# Design review: an antibody Fv against endoribonuclease L-PSP

The binder covered a mostly helical surface of endoribonuclease L-PSP from Actinomycetes. One helix mixed small residues with charged and polar ones, and beside it lay a short loop, part of another helix and a charged stretch near the C-terminus. All structures and outcomes described here were computed predictions, untested by experiment.

Target sequence: MEERIGYSRAVRVDSTLYVSGTATVDTDGKVVGQDTYEQAQYAFEKVDAVLGQAGYTRADAVMVRIYLADGADFEQAMQAYSEAYGAAKPAISVLNVLPFGLPGMLLEVELTAVRDDRGAERA

Starting Fv: VH: QVQLVQSGAEVKKPGASVKVSCKAFGYIFPLGFMHWVRQAPGQGLEWVGWIMLGEGITNYAQKFQGRVTMTRDTSISTAYMELSRLRSDDTAVYYCARNGFRQPYFEIWGQGTMVTVSS VL: DIQMTQSPSSVSASVGDRVTIACRASESIRSYLNWYQQRPGKAPQLLIYAASYLHSGVPSRFSGSGSGTDFTLTINSLQPEDFATYYCQQLGRYPFTFGGGTKLEIK

Modelled complex:
């Protein structure tokens, strides 16, 4: 997909890492997770792997955007989010969107991280 | 109940390689990450790296970069850590450890594999 | 690398005592700190994650506190099964470093 339509999994500019929208699909294009909670967990695991390969951790997250398809369970998504990012306390947006192009896919996650947090403030 | 079972003890000479296995029971492989941690005799714990079980992506501590390779075989729910160019200070118990879905920290550990490197 | 300094390196205590173990990070790790218990000849077991949350099945006599660089594990009313070595671990920055351990011995 990245080579075919021309995008990067993540882009680093100085201390900031922009992680592309991360879908709840495996390398075979199949949805992973039976419910919103499991799908959210898998999406966060994929983001965590991208962060780790770039030398970032979940602690470096400053903005998380969660896109929920119709039929997604908001409470399940927030539970998974809180488990993954509750300690980091990034800025967050949760938006309802039209259905994704893959049946059964309930959410997608986008994240921005900053490594040098001396310039970052938590309210 | 989730359980991790590791391969048996190994004795190696300096310059050789070792491959330790970690077989998972009681959960859906390939979800999550498998971490590897070692403990030299009488010493503390040292993180080696992880493999994302779903995609095979790896991240190694810099100290082991170039000597360690982590893989997995999803068909038999098994993760592996191979360490090459062994030296006597690699003598340690090597543990695999897995995060749970609800608790993303090292909550489930294998029993450990003793690797002894001696001439 | 973030250095994790545990103190004391060992402590002798009696059943029923209150024991406090400290862990200091060389730079802020916010709340990204775990505590583990390791009995002789056994793998480590998770006690506390995210500085203060008890792992499932851990007795309530264990508690954790702190954030930033200074963290504490407290064991109230020490029991015979609590004599072990305790490790902190940070997960704020790679590599995920451990403290040097605190050996808790029976007096």
């Amino acid at each position: 997909m990245e080579e075919r339509i021309g995008y990067s999994r993540a882009v680093r500019v100085d201390s900031t890492l922009y992680v592309s929208g991360t879908a709840t699909v495996d390398t075979d294009g199949k949805v992973v997770g039976q419910d919103t909670y499991e799908q959210a967990q898998y999406a966060f695991e994929k983001v965590d792997a991208v962060l780790g390969q770039a030398g970032y951790t979940r602690a470096d997250a400053v903005m998380v955007r969660i896109y929920l398809a119709d039929g997604a369970d908001f409470e399940q998504a927030m539970q998974a989010y809180s488990e993954a990012y509750g300690a980091a306390k990034p800025a967050i947006s949760v938006l309802n969107v039209l259905p994704f192009g893959l049946p059964g896919m309930l959410l997608e996650v986008e994240l921005t991280a900053v490594r040098d947090d001396r310039g970052a403030e938590r309210a | 109940q989730v359980q991790l079972v590791q391969s048996g003890a190994e004795v190696k000479k300096p310059g050789a390689s070792v491959k330790v296995s970690c077989k998972a029971f009681g959960y859906i492989f390939p979800l999550g990450f498998m971490h590897w941690v070692r403990q030299a005799p009488g010493q503390g714990l040292e993180w080696v790296g992880w493999i994302m079980l779903g995609e095979g992506i790896t991240n190694y501590a810099q100290k082991f970069q170039g000597r360690v390779t982590m893989t997995r075989d999803t068909s038999i729910s098994t993760a592996y850590m191979e360490l090459s160019r062994l030296r006597s200070d690699d003598t340690a118990v090597y543990y695999c450890a897995r995060n749970g879905f609800r608790q993303p920290y090292f909550e489930i550990w294998g029993q450990g594999t003793m690797v002894t490197v001696s001439s | 690398d973030i250095q994790m300094t545990q103190s004391p390196s060992s402590v002798s205590a009696s059943v029923g005592d209150r024991v406090t173990i400290a862990c200091r990070a060389s730079e802020s790790i916010r709340s990204y700190l775990n505590w583990y218990q390791q009995r002789p000849g056994k793998a480590p077991q998770l006690l506390i994650y995210a500085a203060s949350y008890l792992h499932s099945g851990v007795p309530s006599r264990f508690s954790g506190s702190g954030s930033g660089t200074d963290f504490t594990l407290t064991i109230n009313s020490l029991q015979p099964e609590d004599f072990a070595t305790y490790y902190c671990q940070q997960l704020g920055r790679y590599p995920f470093t451990f403290g040097g351990g605190t050996k808790l011995e029976i007096k």

HC and LC mark the binder's heavy and light chains, each numbered sequentially. At the start, HC Phe33 and the CDR-H2 loop covered the target helix from Tyr42 to Gln53, while CDR-H3 reached target Gln41 and Glu83. The LC covered the loop around target Thr57 and extended to Ala87, Ala88 and Asp117. Each mutation was made on the reference, meaning the best design so far, and compared with it.

## Step 1: HC Arg102His

HC Arg102His, in CDR-H3, was predicted to be very harmful. Arginine had rested against target Glu83, whereas histidine left the binder without a reliable pose. A shorter, mostly neutral side chain probably suited this acidic neighbor less well.

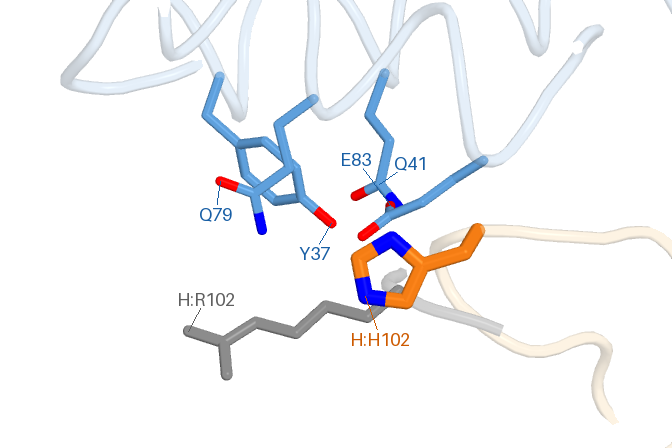
HC Arg102His overlaid on the earlier pose, with the old side chain gray, the new one orange and target Tyr37, Gln41, Gln79 and Glu83 blue. Dashes in these pictures mark polar contacts in a single prediction; the text counts only contacts that most of the models share.

## Step 2: LC Ser31Arg

LC Ser31Arg, in CDR-L1, was strongly disfavored by the calculation. Serine had only grazed target Ala87, and the variant could not be placed with confidence. Arginine's bulk or charge may have been hard to accommodate there.

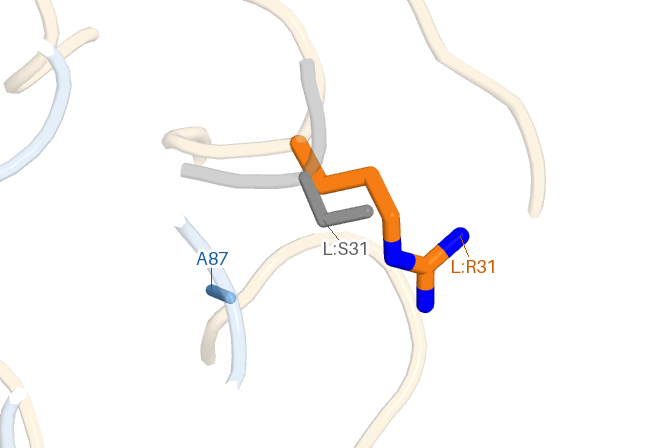
LC Ser31Arg beside target Ala87.

## Step 3: HC Phe101Leu

With HC Phe101Leu in CDR-H3, the modelled interface deteriorated sharply. The ring had lain against target Gln41, and leucine gave no dependable pose. In this background, the loop may have relied on the broader aromatic surface.

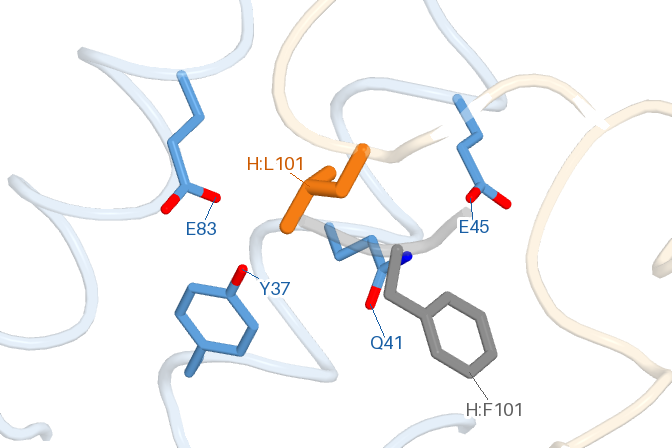
HC Phe101Leu with target Tyr37, Gln41, Glu45 and Glu83.

## Step 4: LC Gly92Ser

The predicted effect of LC Gly92Ser, in CDR-L3, was negative. Both residues made a backbone hydrogen bond to target Thr57, so the contacts did not explain the loss. Glycine's small size or backbone freedom may have mattered.

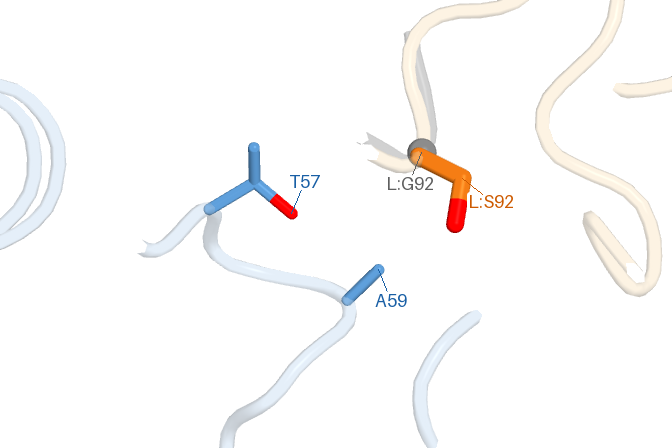
LC Gly92Ser near target Thr57 and Ala59.

## Step 5: LC Arg93Tyr

LC Arg93Tyr, in CDR-L3, was predicted to be harmless but brought no gain and was not kept. Arginine had formed a salt bridge with target Asp117 while sitting near the like-charged Arg115. Tyrosine instead leaned on target Ala59 and Arg118. New packing and less repulsion plausibly offset the lost bridge.

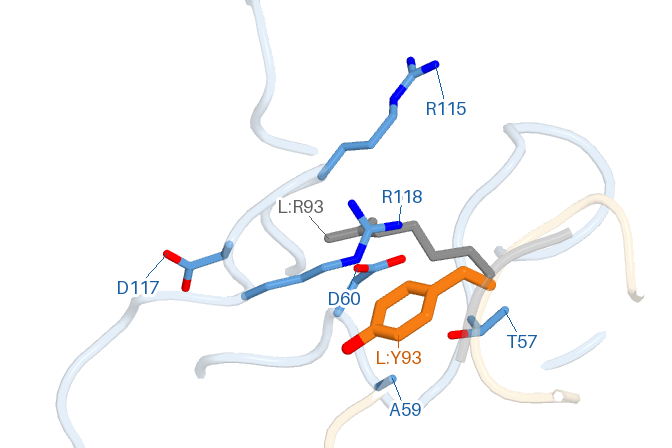
LC Arg93Tyr among target Ala59, Arg115, Asp117 and Arg118.

## Step 6: LC Arg93Ser

The LC Arg93Ser variant was expected to be a much weaker binder. It gave up the arginine that bridged to target Asp117, and no trustworthy pose emerged. Since tyrosine had managed without that bridge, the likelier problem was serine's short reach.

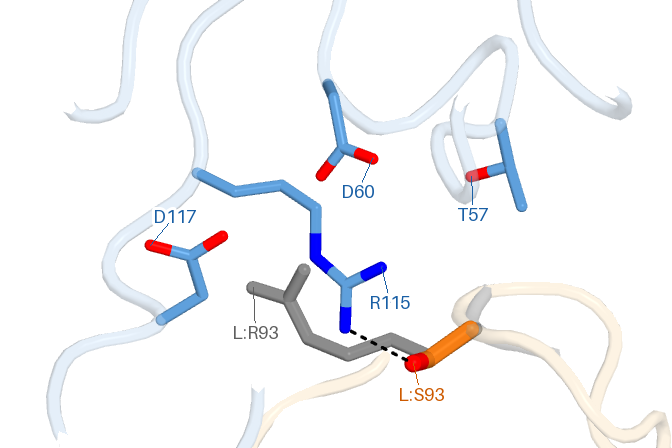
LC Arg93Ser with target Thr57, Asp60, Arg115 and Asp117.

## Step 7: HC Gly54Ser

HC Gly54Ser, in CDR-H2, was predicted to be helpful and entered the reference. Glycine had made no lasting target contact, while serine brushed target Tyr42. So light a touch explained little, and serine may also have steadied the loop.

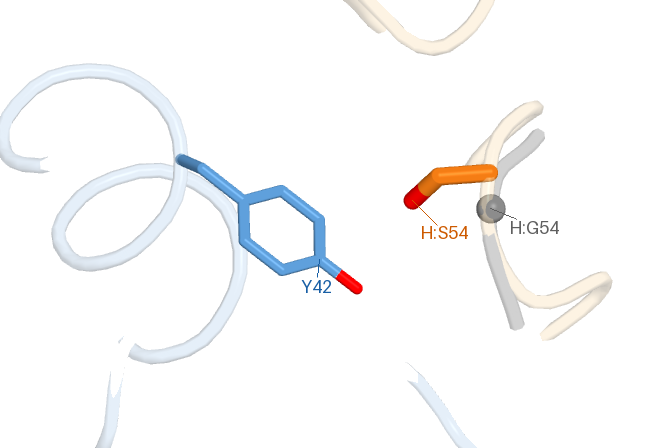
HC Gly54Ser beside target Tyr42.

## Step 8: HC Phe101Leu

Repeated with HC Ser54 present, HC Phe101Leu had a neutral predicted effect and was not kept. Phenylalanine's packing against target Gln41, Phe44 and Ala80 gave way to a backbone hydrogen bond to Gln41, and HC Arg102 lost its packing and salt bridge with target Glu83.

The LC may have compensated: its Ser31 settled against target Ala87, while its Tyr32 met target Arg58 and moved its hydrogen bond from the backbone of Ala88 to that of Ala84. The contrast with step 3 showed that a mutation's predicted cost could depend on its background.

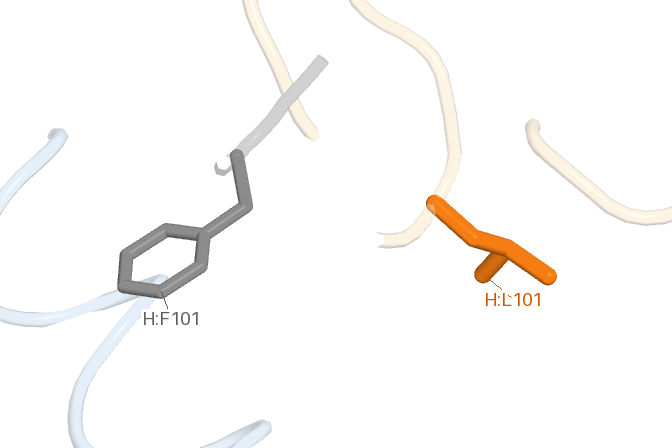
HC Phe101Leu, with the old binder superimposed on the new pose.

## Step 9: HC Gln103Ser

HC Gln103Ser, in CDR-H3, was neither favored nor disfavored by the calculation, so glutamine stayed. Its faint contact with target Glu83 disappeared, as did hydrogen bonds from LC Arg30 and Tyr32 to the backbone of target Ala88. New packing apparently balanced these losses, with HC Phe29, HC Leu31 and LC Arg30 meeting target Gln41, Tyr42 and Ala88, respectively.

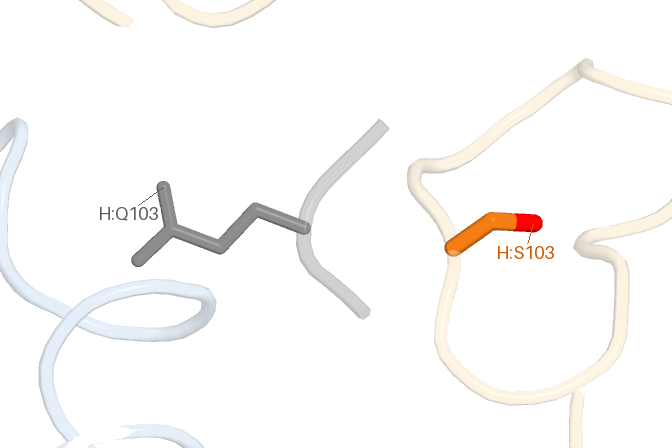
HC Gln103Ser, with the old binder superimposed on the new pose.

## Step 10: LC Tyr94His

LC Tyr94His, in CDR-L3, had a strongly negative predicted effect. Tyrosine had lain across target Gly52, Tyr56 and Thr57, but with histidine the binder's placement became uncertain. The smaller, more polar ring probably covered this helix end and loop poorly.

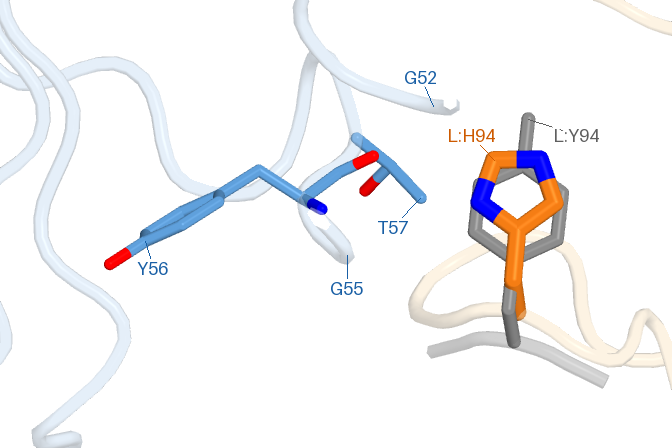
LC Tyr94His with target Gly52, Gly55, Tyr56 and Thr57.

## Step 11: HC Leu31Lys

With HC Leu31Lys in CDR-H1, the modelled interface improved greatly, and the mutation joined HC Gly54Ser in the reference. Both side chains only skimmed target Glu45, so direct contacts did not account for the gain. One plausible reason was longer-range attraction between lysine and the acidic target residues Glu38 and Glu45.

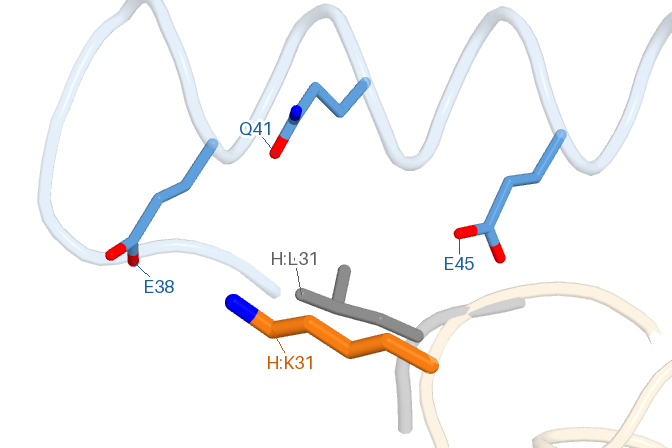
HC Leu31Lys near target Glu38, Gln41 and Glu45.

## Step 12: LC Arg30Glu

LC Arg30Glu, in CDR-L1, was predicted to be harmless, and the reference stood. Arginine had hydrogen-bonded to the backbone of target Ala59 but lay near the positive Arg122. Glutamate formed a salt bridge with target Arg122 instead, seemingly an even trade.

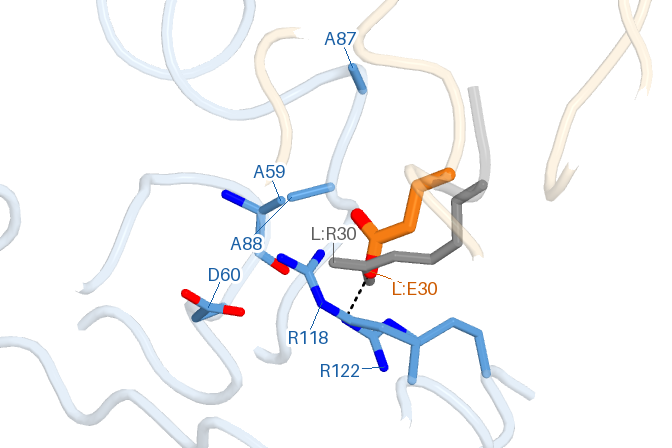
LC Arg30Glu with target Ala59, Asp60, Arg118 and Arg122.

## Step 13: HC Ile57Leu

The calculation was indifferent to HC Ile57Leu, in CDR-H2, and isoleucine stayed. Leucine loosened the packing against target Ala49 and Gln53. In possible compensation, HC Trp50 met target Gly52, HC Glu55 gained a salt bridge with target Lys46, and the HC Phe101 backbone hydrogen-bonded to target Arg58.

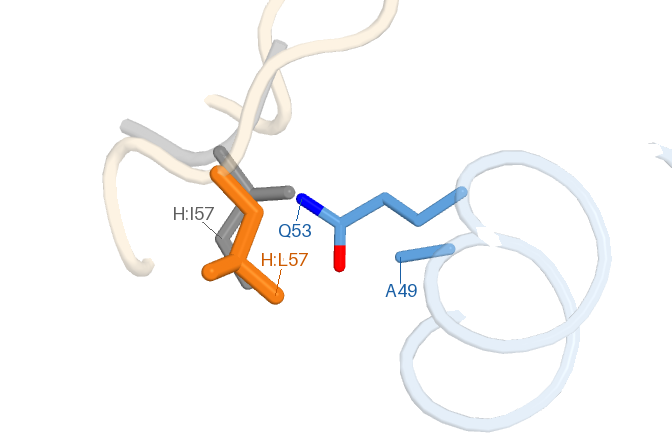
HC Ile57Leu beside target Ala49 and Gln53.

## Step 14: HC Lys31Asn

HC Lys31Asn was disfavored by the calculation. Like lysine, asparagine lightly touched target Glu45, and it also grazed Tyr42. HC Ile57 lost its packing with target Ala49, while LC Tyr32 gained packing with target Arg58 and a hydrogen bond to the Ala84 backbone. With both leucine and asparagine trailing lysine, positive charge seemed the useful property.

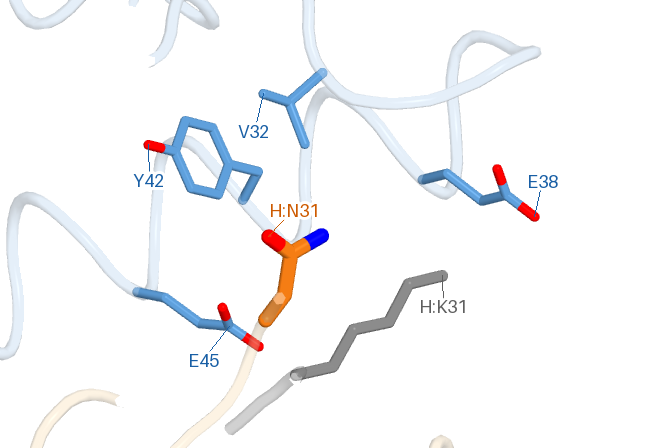
HC Lys31Asn with target Val32, Glu38, Tyr42 and Glu45.

## Step 15: LC Arg30Gly

The LC Arg30Gly variant was expected to bind about as well as the reference and was not adopted. Glycine had no persistent contact, removing both the hydrogen bond to target Ala59 and the like charge near Arg122. Together with step 12, this suggested little net contribution from the side chain.

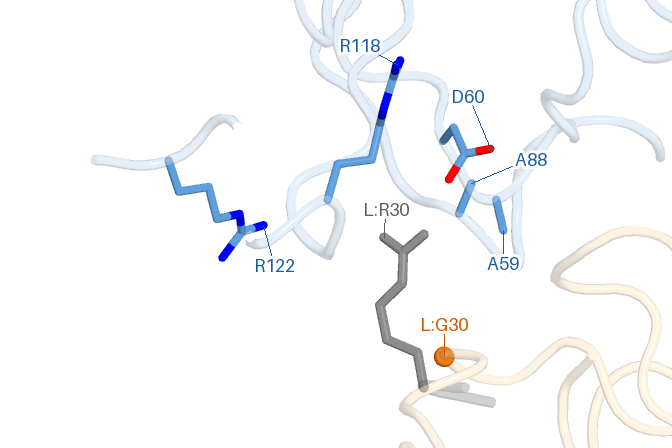
LC Arg30Gly near target Ala59, Ala88 and Arg122.

## Step 16: HC Met52Phe

HC Met52Phe, in CDR-H2, was favored by the calculation and carried forward. In the reference, methionine had rested on target Glu45 and Lys46, and phenylalanine extended that coverage to Tyr42 and Ala49. HC Trp50 also gained packing with target Gly52, and HC Phe101 with target Glu83. The rigid, flat ring probably fitted the helix face better than flexible methionine.

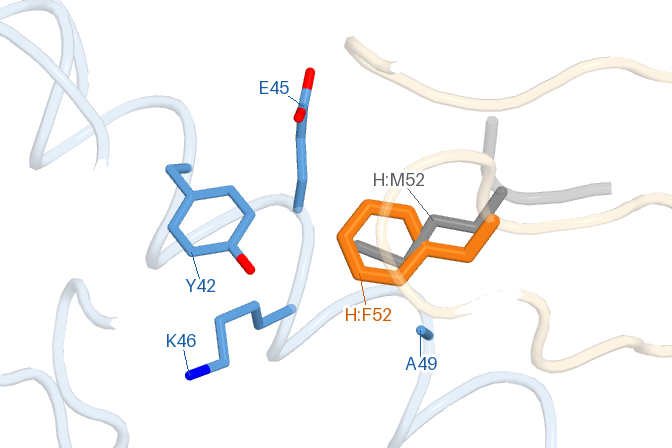
HC Met52Phe with target Tyr42, Glu45, Lys46 and Ala49.

## Step 17: HC Arg102Leu

HC Arg102Leu was predicted to be harmful. Arginine had leaned on target Glu83, whereas leucine nestled among target Gln41, Phe44, Ala80, Glu83 and Ala84 and made a backbone hydrogen bond to Arg58. However, HC Phe101 lost its packing with target Gln41 and Glu83. Leucine's wider contacts apparently did not repay displacing its neighbor and removing the positive charge.

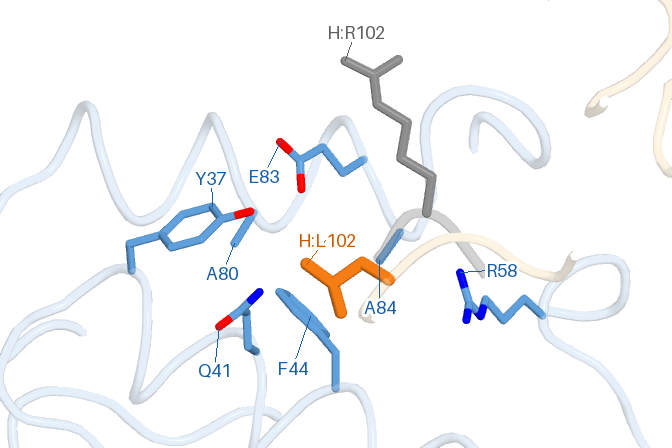
HC Arg102Leu among target Gln41, Phe44, Arg58, Ala80, Glu83 and Ala84.

## The resulting design

The best design was HC Leu31Lys + Met52Phe + Gly54Ser, with the LC unchanged. It was expected to be a much stronger binder than the starting Fv. Its interface was predicted with confidence and included a hydrogen bond from HC Lys31 to target Gln41.

Final Fv: VH: QVQLVQSGAEVKKPGASVKVSCKAFGYIFPKGFMHWVRQAPGQGLEWVGWIFLSEGITNYAQKFQGRVTMTRDTSISTAYMELSRLRSDDTAVYYCARNGFRQPYFEIWGQGTMVTVSS VL: DIQMTQSPSSVSASVGDRVTIACRASESIRSYLNWYQQRPGKAPQLLIYAASYLHSGVPSRFSGSGSGTDFTLTINSLQPEDFATYYCQQLGRYPFTFGGGTKLEIK

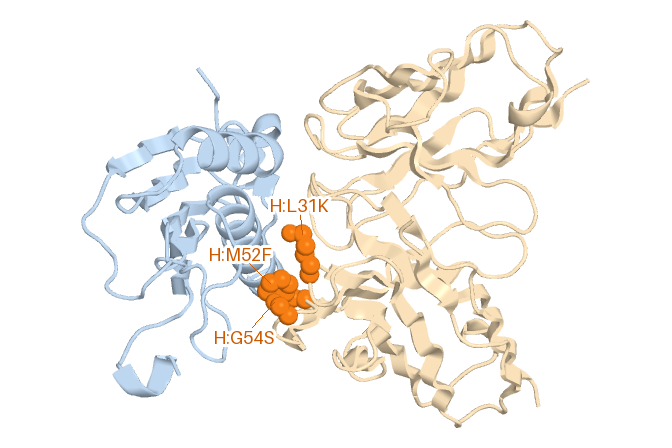
The final complex, with the target pale blue, the binder pale orange and the mutated side chains as orange spheres.

## What the target wanted from a binder

Along the target helix from Gln41 to Gln53, the predictions favored a positive side chain at HC 31, an aromatic ring at HC 52 and serine over glycine at HC 54. Near target Glu83, they preferred arginine at HC 102 to histidine or leucine. Phenylalanine was the safer choice at HC 101, where tolerance of leucine depended on the background.

Around target Thr57, they favored glycine at LC 92, a large side chain such as arginine or tyrosine at LC 93, and tyrosine at LC 94. HC Phe33, HC Trp50 and LC Tyr32 also supplied aromatic packing but were never mutated. LC 30, HC 57 and HC 103 accepted the replacements tried without benefit.

The predictions argued against arginine at LC 31, serine at LC 92 or 93, histidine at LC 94, and removing the positive charge at HC 31 or 102, even when the replacement touched more of the target.